Point mutations in a minibinder against Myomesin-2-like

The target was Myomesin-2-like, from Euteleostomi.

Target sequence: FRSAAFAEKNRGRVVGGLPDVVTIMEEKSLSLTCTVWGEPTPEVSWFKNEQEVASNEHTTVTFEGGKFASMLINKVTPDDSGKYSINVRNKYGGEFVEITVSVYRQGEKIPEPKLGQPKTTAATPVPAKSPAPPAKTPT

Starting minibinder: QEEREFEFLRRYAQLIIEQQGMTPEEFLEMFRRALYAQRPSSPEARRRYREGAPERERYMRIMRRVIEEYKRRRAQ

A model of the two together, with the target as the first chain:
Amino acid sequence: FRSAAFAEKNRGRVVGGLPDVVTIMEEKSLSLTCTVWGEPTPEVSWFKNEQEVASNEHTTVTFEGGKFASMLINKVTPDDSGKYSINVRNKYGGEFVEITVSVYRQGEKIPEPKLGQPKTTAATPVPAKSPAPPAKTPT
Amino acid sequence: QEEREFEFLRRYAQLIIEQQGMTPEEFLEMFRRALYAQRPSSPEARRRYREGAPERERYMRIMRRVIEEYKRRRAQ
Repeated sequence: FRSAAFAEKNRGRVVGGLPDVVTIMEEKSLSLTCTVWGEPTPEVSWFKNEQEVASNEHTTVTFEGGKFASMLINKVTPDDSGKYSINVRNKYGGEFVEITVSVYRQGEKIPEPKLGQPKTTAATPVPAKSPAPPAKTPT
Repeated sequence: QEEREFEFLRRYAQLIIEQQGMTPEEFLEMFRRALYAQRPSSPEARRRYREGAPERERYMRIMRRVIEEYKRRRAQ
């Protein structure tokens, strides 16, 4: 007989170790590595731009011991830029943790991370209470 | 326990070193950077990084043992 508090205590979660933004030069290898926790042991899935990532020649996904989750991208290119996430979940629930990855070429400006810093230069707020047009009602 | 973590990290290291053609030293440095050279920018990311410190230290200690053993076997 299980309560909601028990479920919240035992759901899958990321315990540590993930940045929210990564900036990396092309041709370097990127490792996103963390530990997870949950009872029972959670399942782990990695996503890029909301598409699940599977291991291939370029990308290695591992999850062993029920705790150590890693995604390695060997020799990154600009096409590896994107919004990544890890989904950690068991029968009690879980969470997603997002990581924004930006890959730059040597000699380029380092890309600005999208998360954690608003841009205000292109969107100047206009006061919602603009004055009524003058000269509409002369008397 | 730690012995299971050693075996998992040993398989992981062997896979990456051999599949990617890294030296054990290059692998260890990449692994260290993945754990320690993070630059969390939000309060939540900073909190997770702080709370994860015991796990990072433990995995780094275990991985050093893994790589020392790997090199020793290769030297024979």

All the structures and binding changes here were predicted by computer, and none was measured in the lab.

The first mutant changed methionine 30 to tyrosine in the binder's second helix. The starting design had no reliable docked position, so Met30 had no contacts to assign. The mutant was predicted to underperform the start and was dropped. It did not dock convincingly either, which left the loss unexplained.

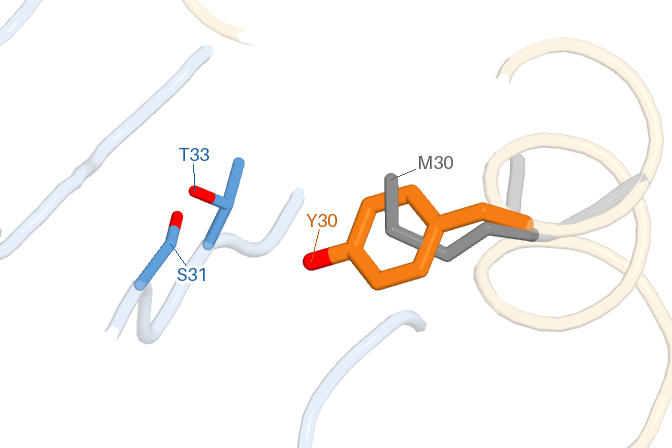
Methionine 30 (gray) to tyrosine (orange), with target Ser31 and Thr33 in blue and the old binder overlaid on the new pose. These views use one predicted model apiece and draw its polar contacts as dashes; the text follows the consensus of the predictions, so the two can differ.

Next came glutamine 38 to valine, in a binder loop whose contacts were likewise uncertain. Predicted binding held about steady. Val38 rested against target Gly17 and Leu18, but that apparently added little, and the starting sequence remained the working design.

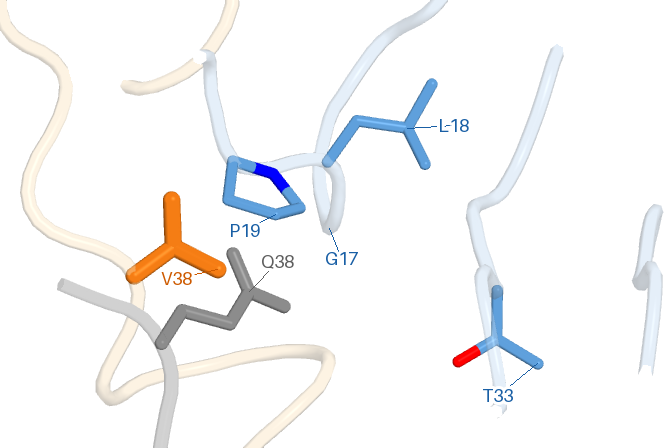
Glutamine 38 to valine, with target Gly17, Leu18, Pro19 and Thr33.

Glycine 52 to alanine added a methyl group in the binder's third helix, again at a site with no established partners. With alanine installed, the binder was expected to be roughly equivalent, and Gly52 stayed. Alanine generally favors helices more than glycine does, but the docking remained unresolved.

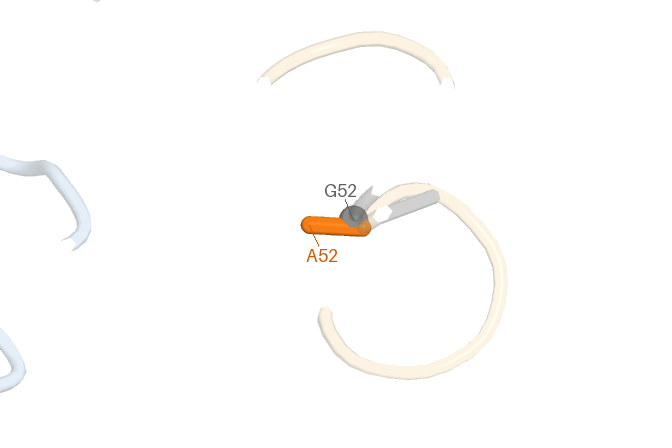
Glycine 52 to alanine, with the old binder overlaid on the new pose and no target residue near enough to draw.

Glutamine 20 to phenylalanine replaced a polar residue of the binder's first helix that had no assignable contacts. This mutant was predicted to engage the target more strongly, and it became the working design. Phe20 lay against target Thr60, Leu72 and Asn74. Its broad ring probably provided an anchor by covering the leucine and the threonine's methyl group on the target's strands.

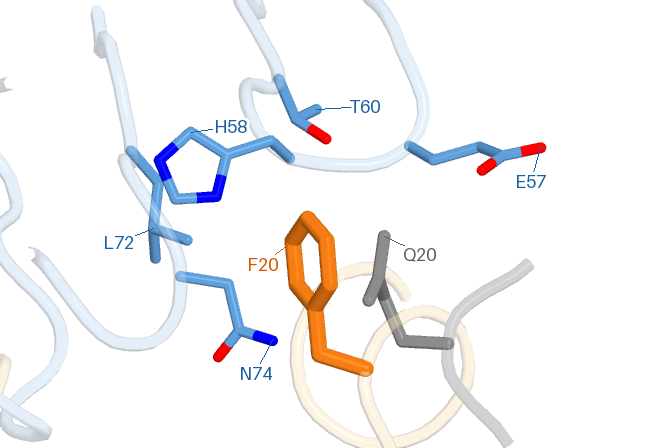
Glutamine 20 to phenylalanine, with target Glu57, His58, Thr60, Leu72 and Asn74.

Arginine 32 to leucine removed a charge from the binder's second helix, where Arg32 had no consistent contact with the target. The mutant performed about like the working design in the predictions and was not kept. Leu32 found no lasting partner either, suggesting that this position contributed little to the interface.

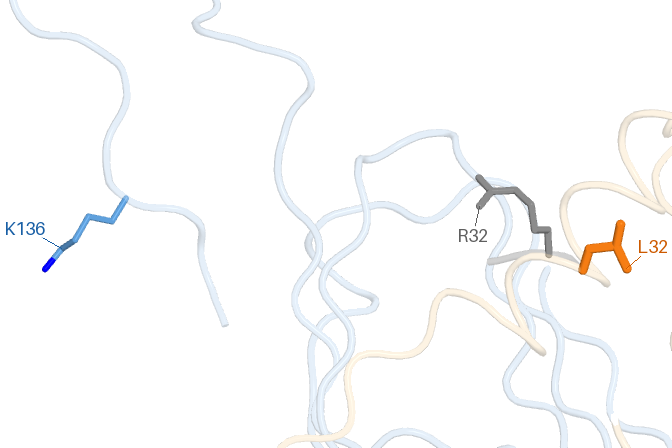
Arginine 32 to leucine, with target Lys136.

In the first helix, binder Tyr12 hydrogen bonded to target Ser31 and Ser70 and sat against Phe68 and Ser70. On changing tyrosine 12 to phenylalanine, predicted binding worsened, so tyrosine stayed. Phe12 touched target Thr33, Glu64 and Phe68 in a shifted pose. Binder Met30, Ala34 and Ser41 lost contacts, and although binder Tyr59 reached target Lys67, binder Arg48 ended up near the similarly charged target Arg13. The hydroxyl's bonds to the serines had probably helped hold the binder in register.

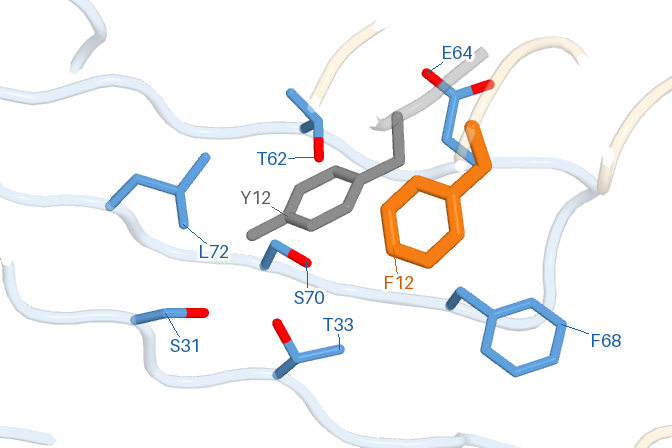
Tyrosine 12 to phenylalanine, with target Ser31, Thr33, Thr62, Glu64, Phe68, Ser70 and Leu72.

Arginine 33 to threonine shortened a side chain in the binder's second helix that hydrogen bonded to the backbone of target Ser29. The result was modelled as an about equally good binder and was not adopted. Thr33 made no persistent target contact, so the arginine's bond was probably worth little, as is common when water can substitute.

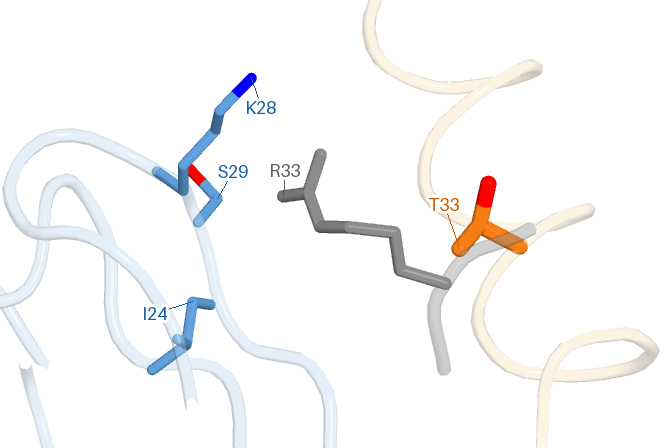
Arginine 33 to threonine, with target Ile24, Lys28 and Ser29.

Arginine 11 to tyrosine altered a residue in the binder's first helix that formed a salt bridge with target Glu64. The mutant was predicted to engage less strongly and was set aside. Tyr11 still leaned on Glu64, but the pose moved, and binder Arg48 gained a hydrogen bond to the backbone of target Val14. Neither contact seemed to make up for the lost charge pair.

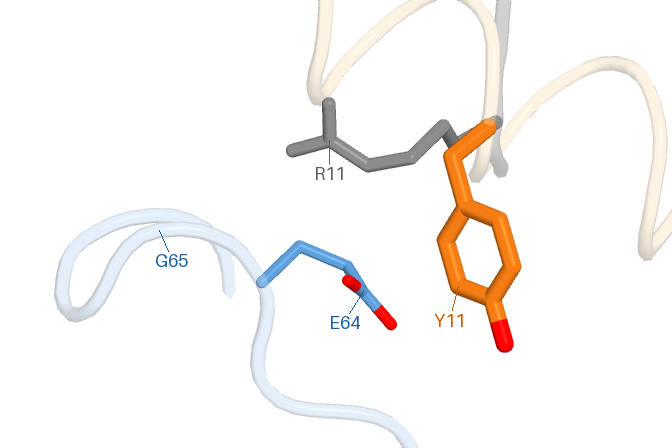
Arginine 11 to tyrosine, with target Glu64 and Gly65.

Alanine 34 to threonine enlarged a residue in the binder's second helix that sat against target Ser31. In the predictions it underperformed the working design, which kept Ala34. Thr34 still touched Ser31 and added a hydrogen bond to its backbone, but binder Phe31 lost contact with target Phe68. The branched side chain may have been too bulky for so close an approach.

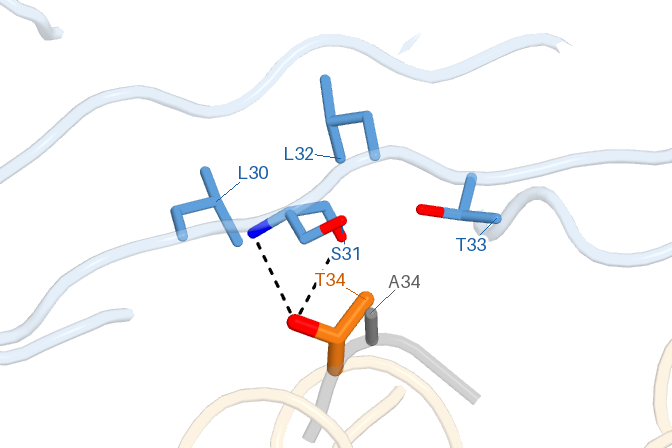
Alanine 34 to threonine, with target Leu30, Ser31, Leu32 and Thr33.

Phenylalanine 20 to isoleucine exchanged the binder ring covering target Thr60, Leu72 and Asn74 for a branched aliphatic group. Computed binding declined, and Phe20 was retained. The mutant had no dependable pose, suggesting that hydrophobicity alone was not enough and that the ring's size or flatness mattered.

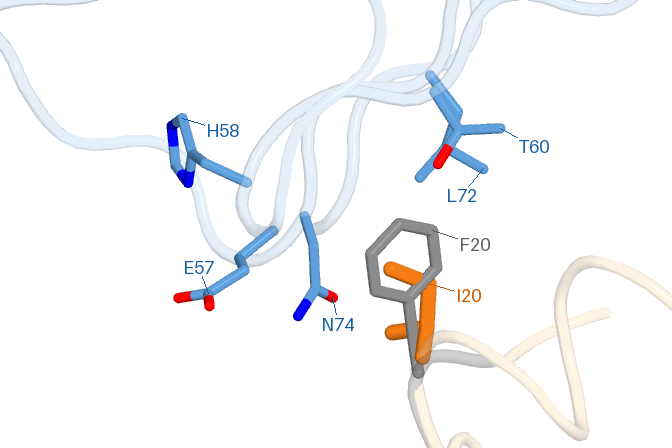
Phenylalanine 20 to isoleucine, overlaid on the earlier design's pose, with target Glu57, His58, Thr60, Leu72 and Asn74.

Tyrosine 12 to threonine put a hydroxyl on a much shorter side chain, where the binder had contacted target Ser31, Phe68 and Ser70. With threonine in place, the binder was expected to be far inferior, and it was discarded. No reliable pose remained. Together with the phenylalanine result, this suggested that the site needed both the hydroxyl and a ring to carry it out to the serines.

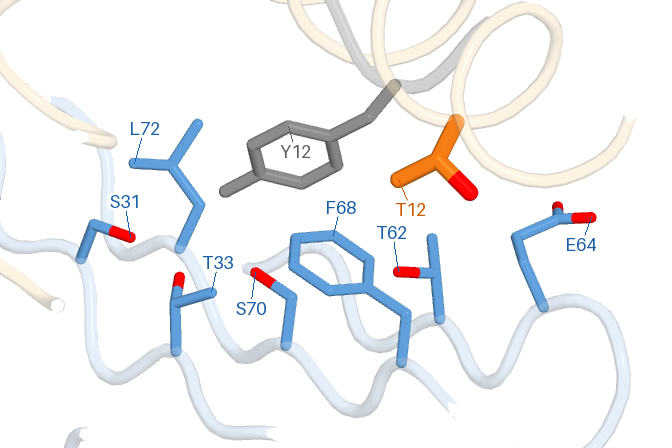
Tyrosine 12 to threonine, with target Ser31, Thr33, Thr62, Glu64, Phe68, Ser70 and Leu72.

Glutamine 19 to lysine changed a residue in the binder's first helix that only grazed target Asn56 and Thr60. The mutant was predicted to engage far more strongly, so Lys19 joined Phe20 in the working design. The lysine hydrogen bonded to the backbone of Asn56 and to Thr60. Its extra reach probably brought a charged donor to oxygens that glutamine could not use well. No salt bridge was seen for it.

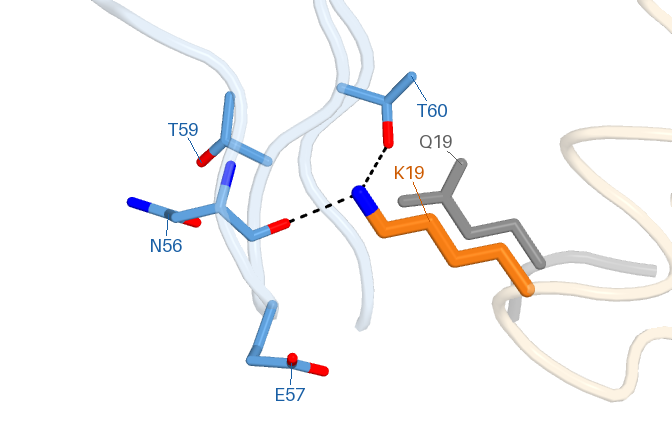
Glutamine 19 to lysine, with target Asn56, Glu57, Thr59 and Thr60.

Binder Phe20 now lay against target His58 as well as Thr60, Leu72 and Asn74. Changing phenylalanine 20 to glutamate gave a mutant predicted to fall far short of the working design, and it was rejected. It no longer docked with any certainty. Glutamate likely gave up the ring's packing while bringing a charge to a partly nonpolar patch.

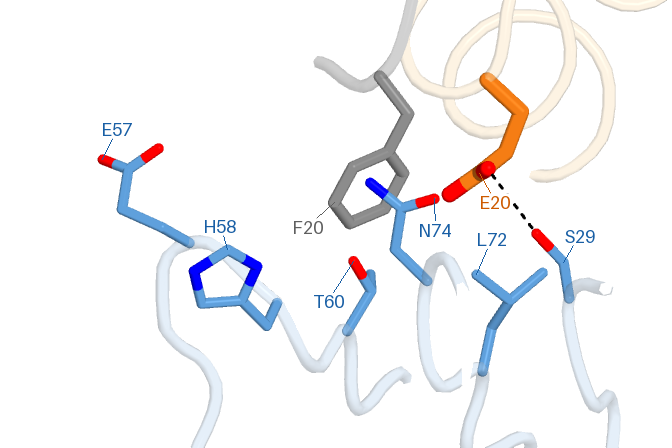
Phenylalanine 20 to glutamate, with target Ser29, Glu57, His58, Thr60, Leu72 and Asn74.

Methionine 30 to serine trimmed a binder side chain that by now rested on target Ser29, Ser31 and Leu72. Predicted binding worsened sharply, and Met30 stayed. Ser30 only brushed Ser31 and Leu72. Elsewhere, binder Leu15 and Lys19 gained contacts and binder Arg58 no longer sat near the like charge of target Lys67, but losing the nonpolar cover over Leu72 apparently outweighed all of that.

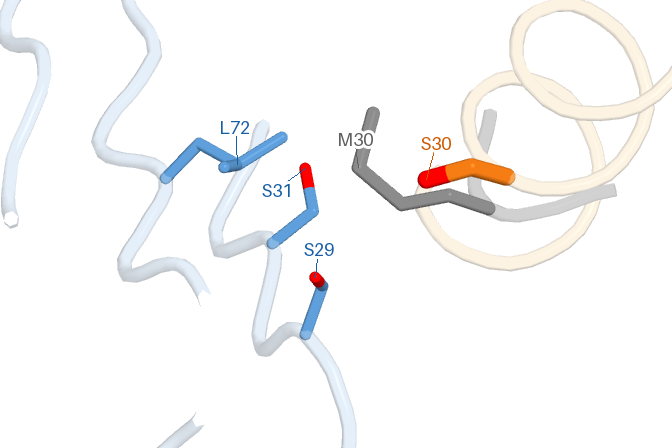
Methionine 30 to serine, with target Ser29, Ser31 and Leu72.

Methionine 30 to tyrosine was then tried again, this time with Lys19 and Phe20 in the binder and the methionine seated on target Ser29, Ser31 and Leu72. The result was modelled as a much poorer binder and was not kept. With no trustworthy pose, contacts could not show why. The ring's bulk or the cost of burying its hydroxyl were both possible causes.

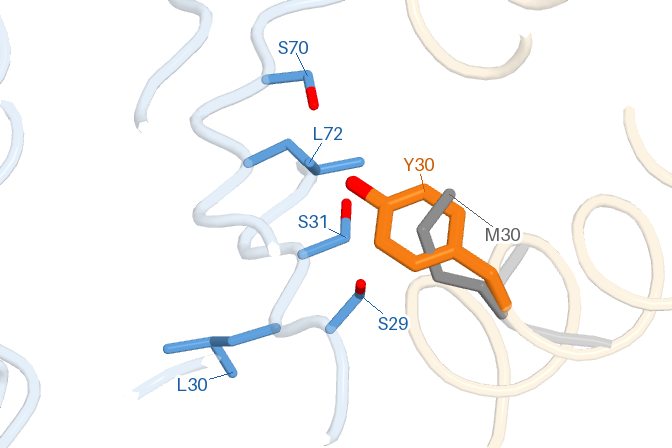
Methionine 30 to tyrosine, overlaid on the earlier design's pose, with target Ser29, Leu30, Ser31, Ser70 and Leu72.

Arginine 56 to methionine replaced a residue in the binder's third helix that had only glancing contact with target Gly17. The mutant was predicted to bind more strongly, and Met56 was carried forward. It settled against target Gly16 and Thr35. Binder Arg48 also gained packing against Gly16 and a hydrogen bond to the Gly17 backbone, while binder Lys19 bonded to the backbone of target Thr59. Glycines leave the main chain exposed, and a flexible, uncharged side chain probably fitted that flat surface more closely.

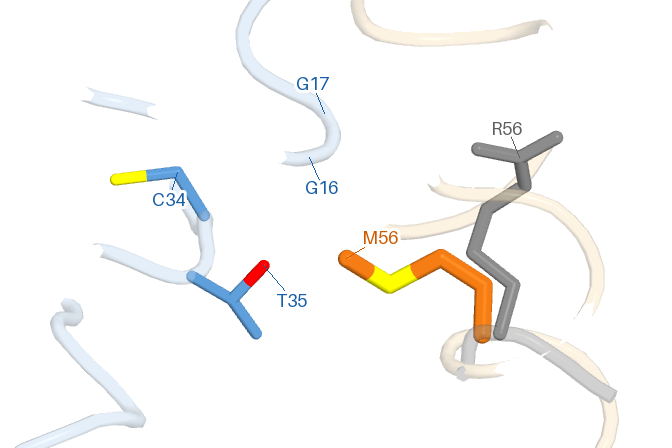
Arginine 56 to methionine, with target Gly16, Gly17, Cys34 and Thr35.

Alanine 34 to glycine removed the binder methyl group that touched target Ser31. The mutant was computed to underperform the working design and was dropped. Gly34 only skimmed target Ser31 and Thr33, and two hydrogen bonds disappeared, from binder Tyr12 to Ser31 and from binder Lys19 to the backbone of target Thr59. Glycine may have left a gap or loosened the helix. Given the threonine result, alanine seemed the best fit of the three.

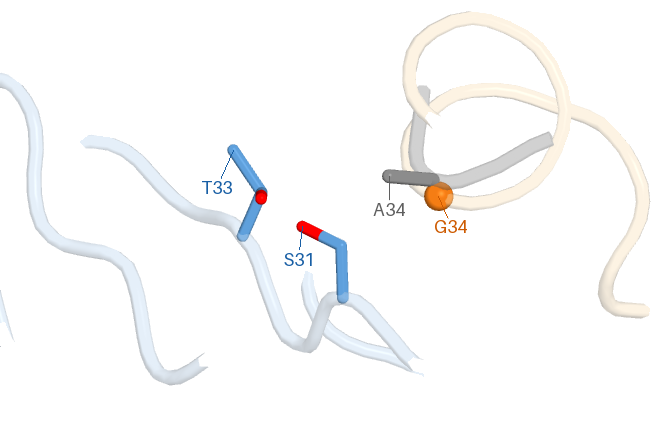
Alanine 34 to glycine, with target Ser31 and Thr33.

Methionine 30 to phenylalanine placed a nonpolar ring where the binder met target Ser29, Ser31 and Leu72. Predicted binding was about unchanged, so methionine remained. Phe30 kept those partners and added target Leu30. Binder Tyr12, Phe20 and Tyr49 picked up contacts, while Tyr12 and Ile16 lost others, which may have evened things out. Since a ring was tolerated here, tyrosine's hydroxyl looked the likelier cause of that mutant's predicted loss, although the designs also differed at position 56.

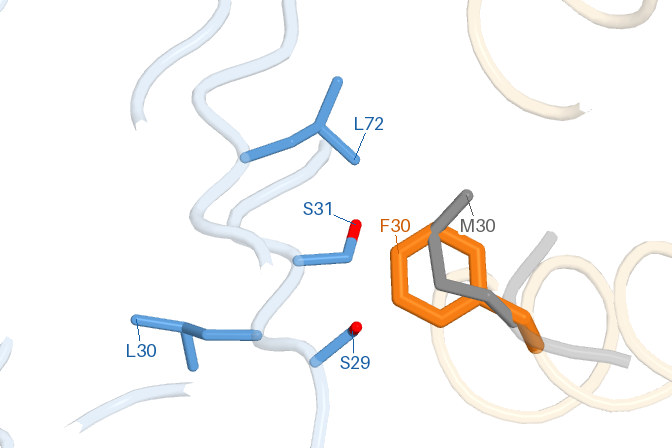
Methionine 30 to phenylalanine, with target Ser29, Leu30, Ser31 and Leu72.

The best design overall combined glutamine 19 to lysine, glutamine 20 to phenylalanine and arginine 56 to methionine. It was predicted to bind far better than the start, with a confidently modelled interface.

Final sequence: QEEREFEFLRRYAQLIIEKFGMTPEEFLEMFRRALYAQRPSSPEARRRYREGAPEMERYMRIMRRVIEEYKRRRAQ

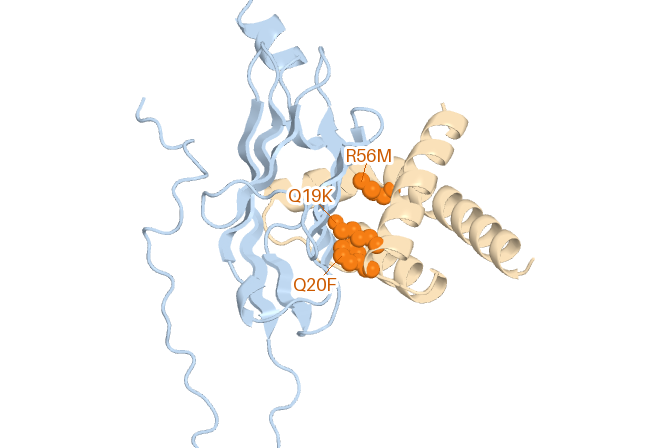
The whole final complex, with the target pale blue, the binder pale orange and the side chains that differ from the start as orange spheres.

Against this target, the predictions favored nonpolar cover over target Thr60 and Leu72, with well-placed polar groups around it. On the binder, that meant phenylalanine at 20 and methionine or phenylalanine at 30, along with lysine at 19 to bond with target Asn56, Thr59 and Thr60. They also favored tyrosine at binder position 12 to reach target Ser31 and Ser70, arginine at 11 to pair with target Glu64, alanine at 34 against target Ser31, and methionine at 56 over target Gly16 and Thr35.

In the final model, binder Phe8, Leu9, Tyr12, Phe31 and Tyr59 surrounded target Phe68. Binder Ser41 and Ser42 bonded to target Asp20, binder Arg48 and Tyr49 held the target loop around Gly17 and Leu18, and binder Glu55 paired with target Lys67. Of these binder residues only Tyr12 was mutated, so the importance of the rest was untested.

The predictions argued against glutamine, isoleucine or glutamate at binder position 20, serine or tyrosine at 30, phenylalanine or threonine at 12, tyrosine at 11, and glycine or threonine at 34. The mutations at 32, 33, 38 and 52 made little predicted difference, though those at 38 and 52 were tried only before the working design had a settled pose.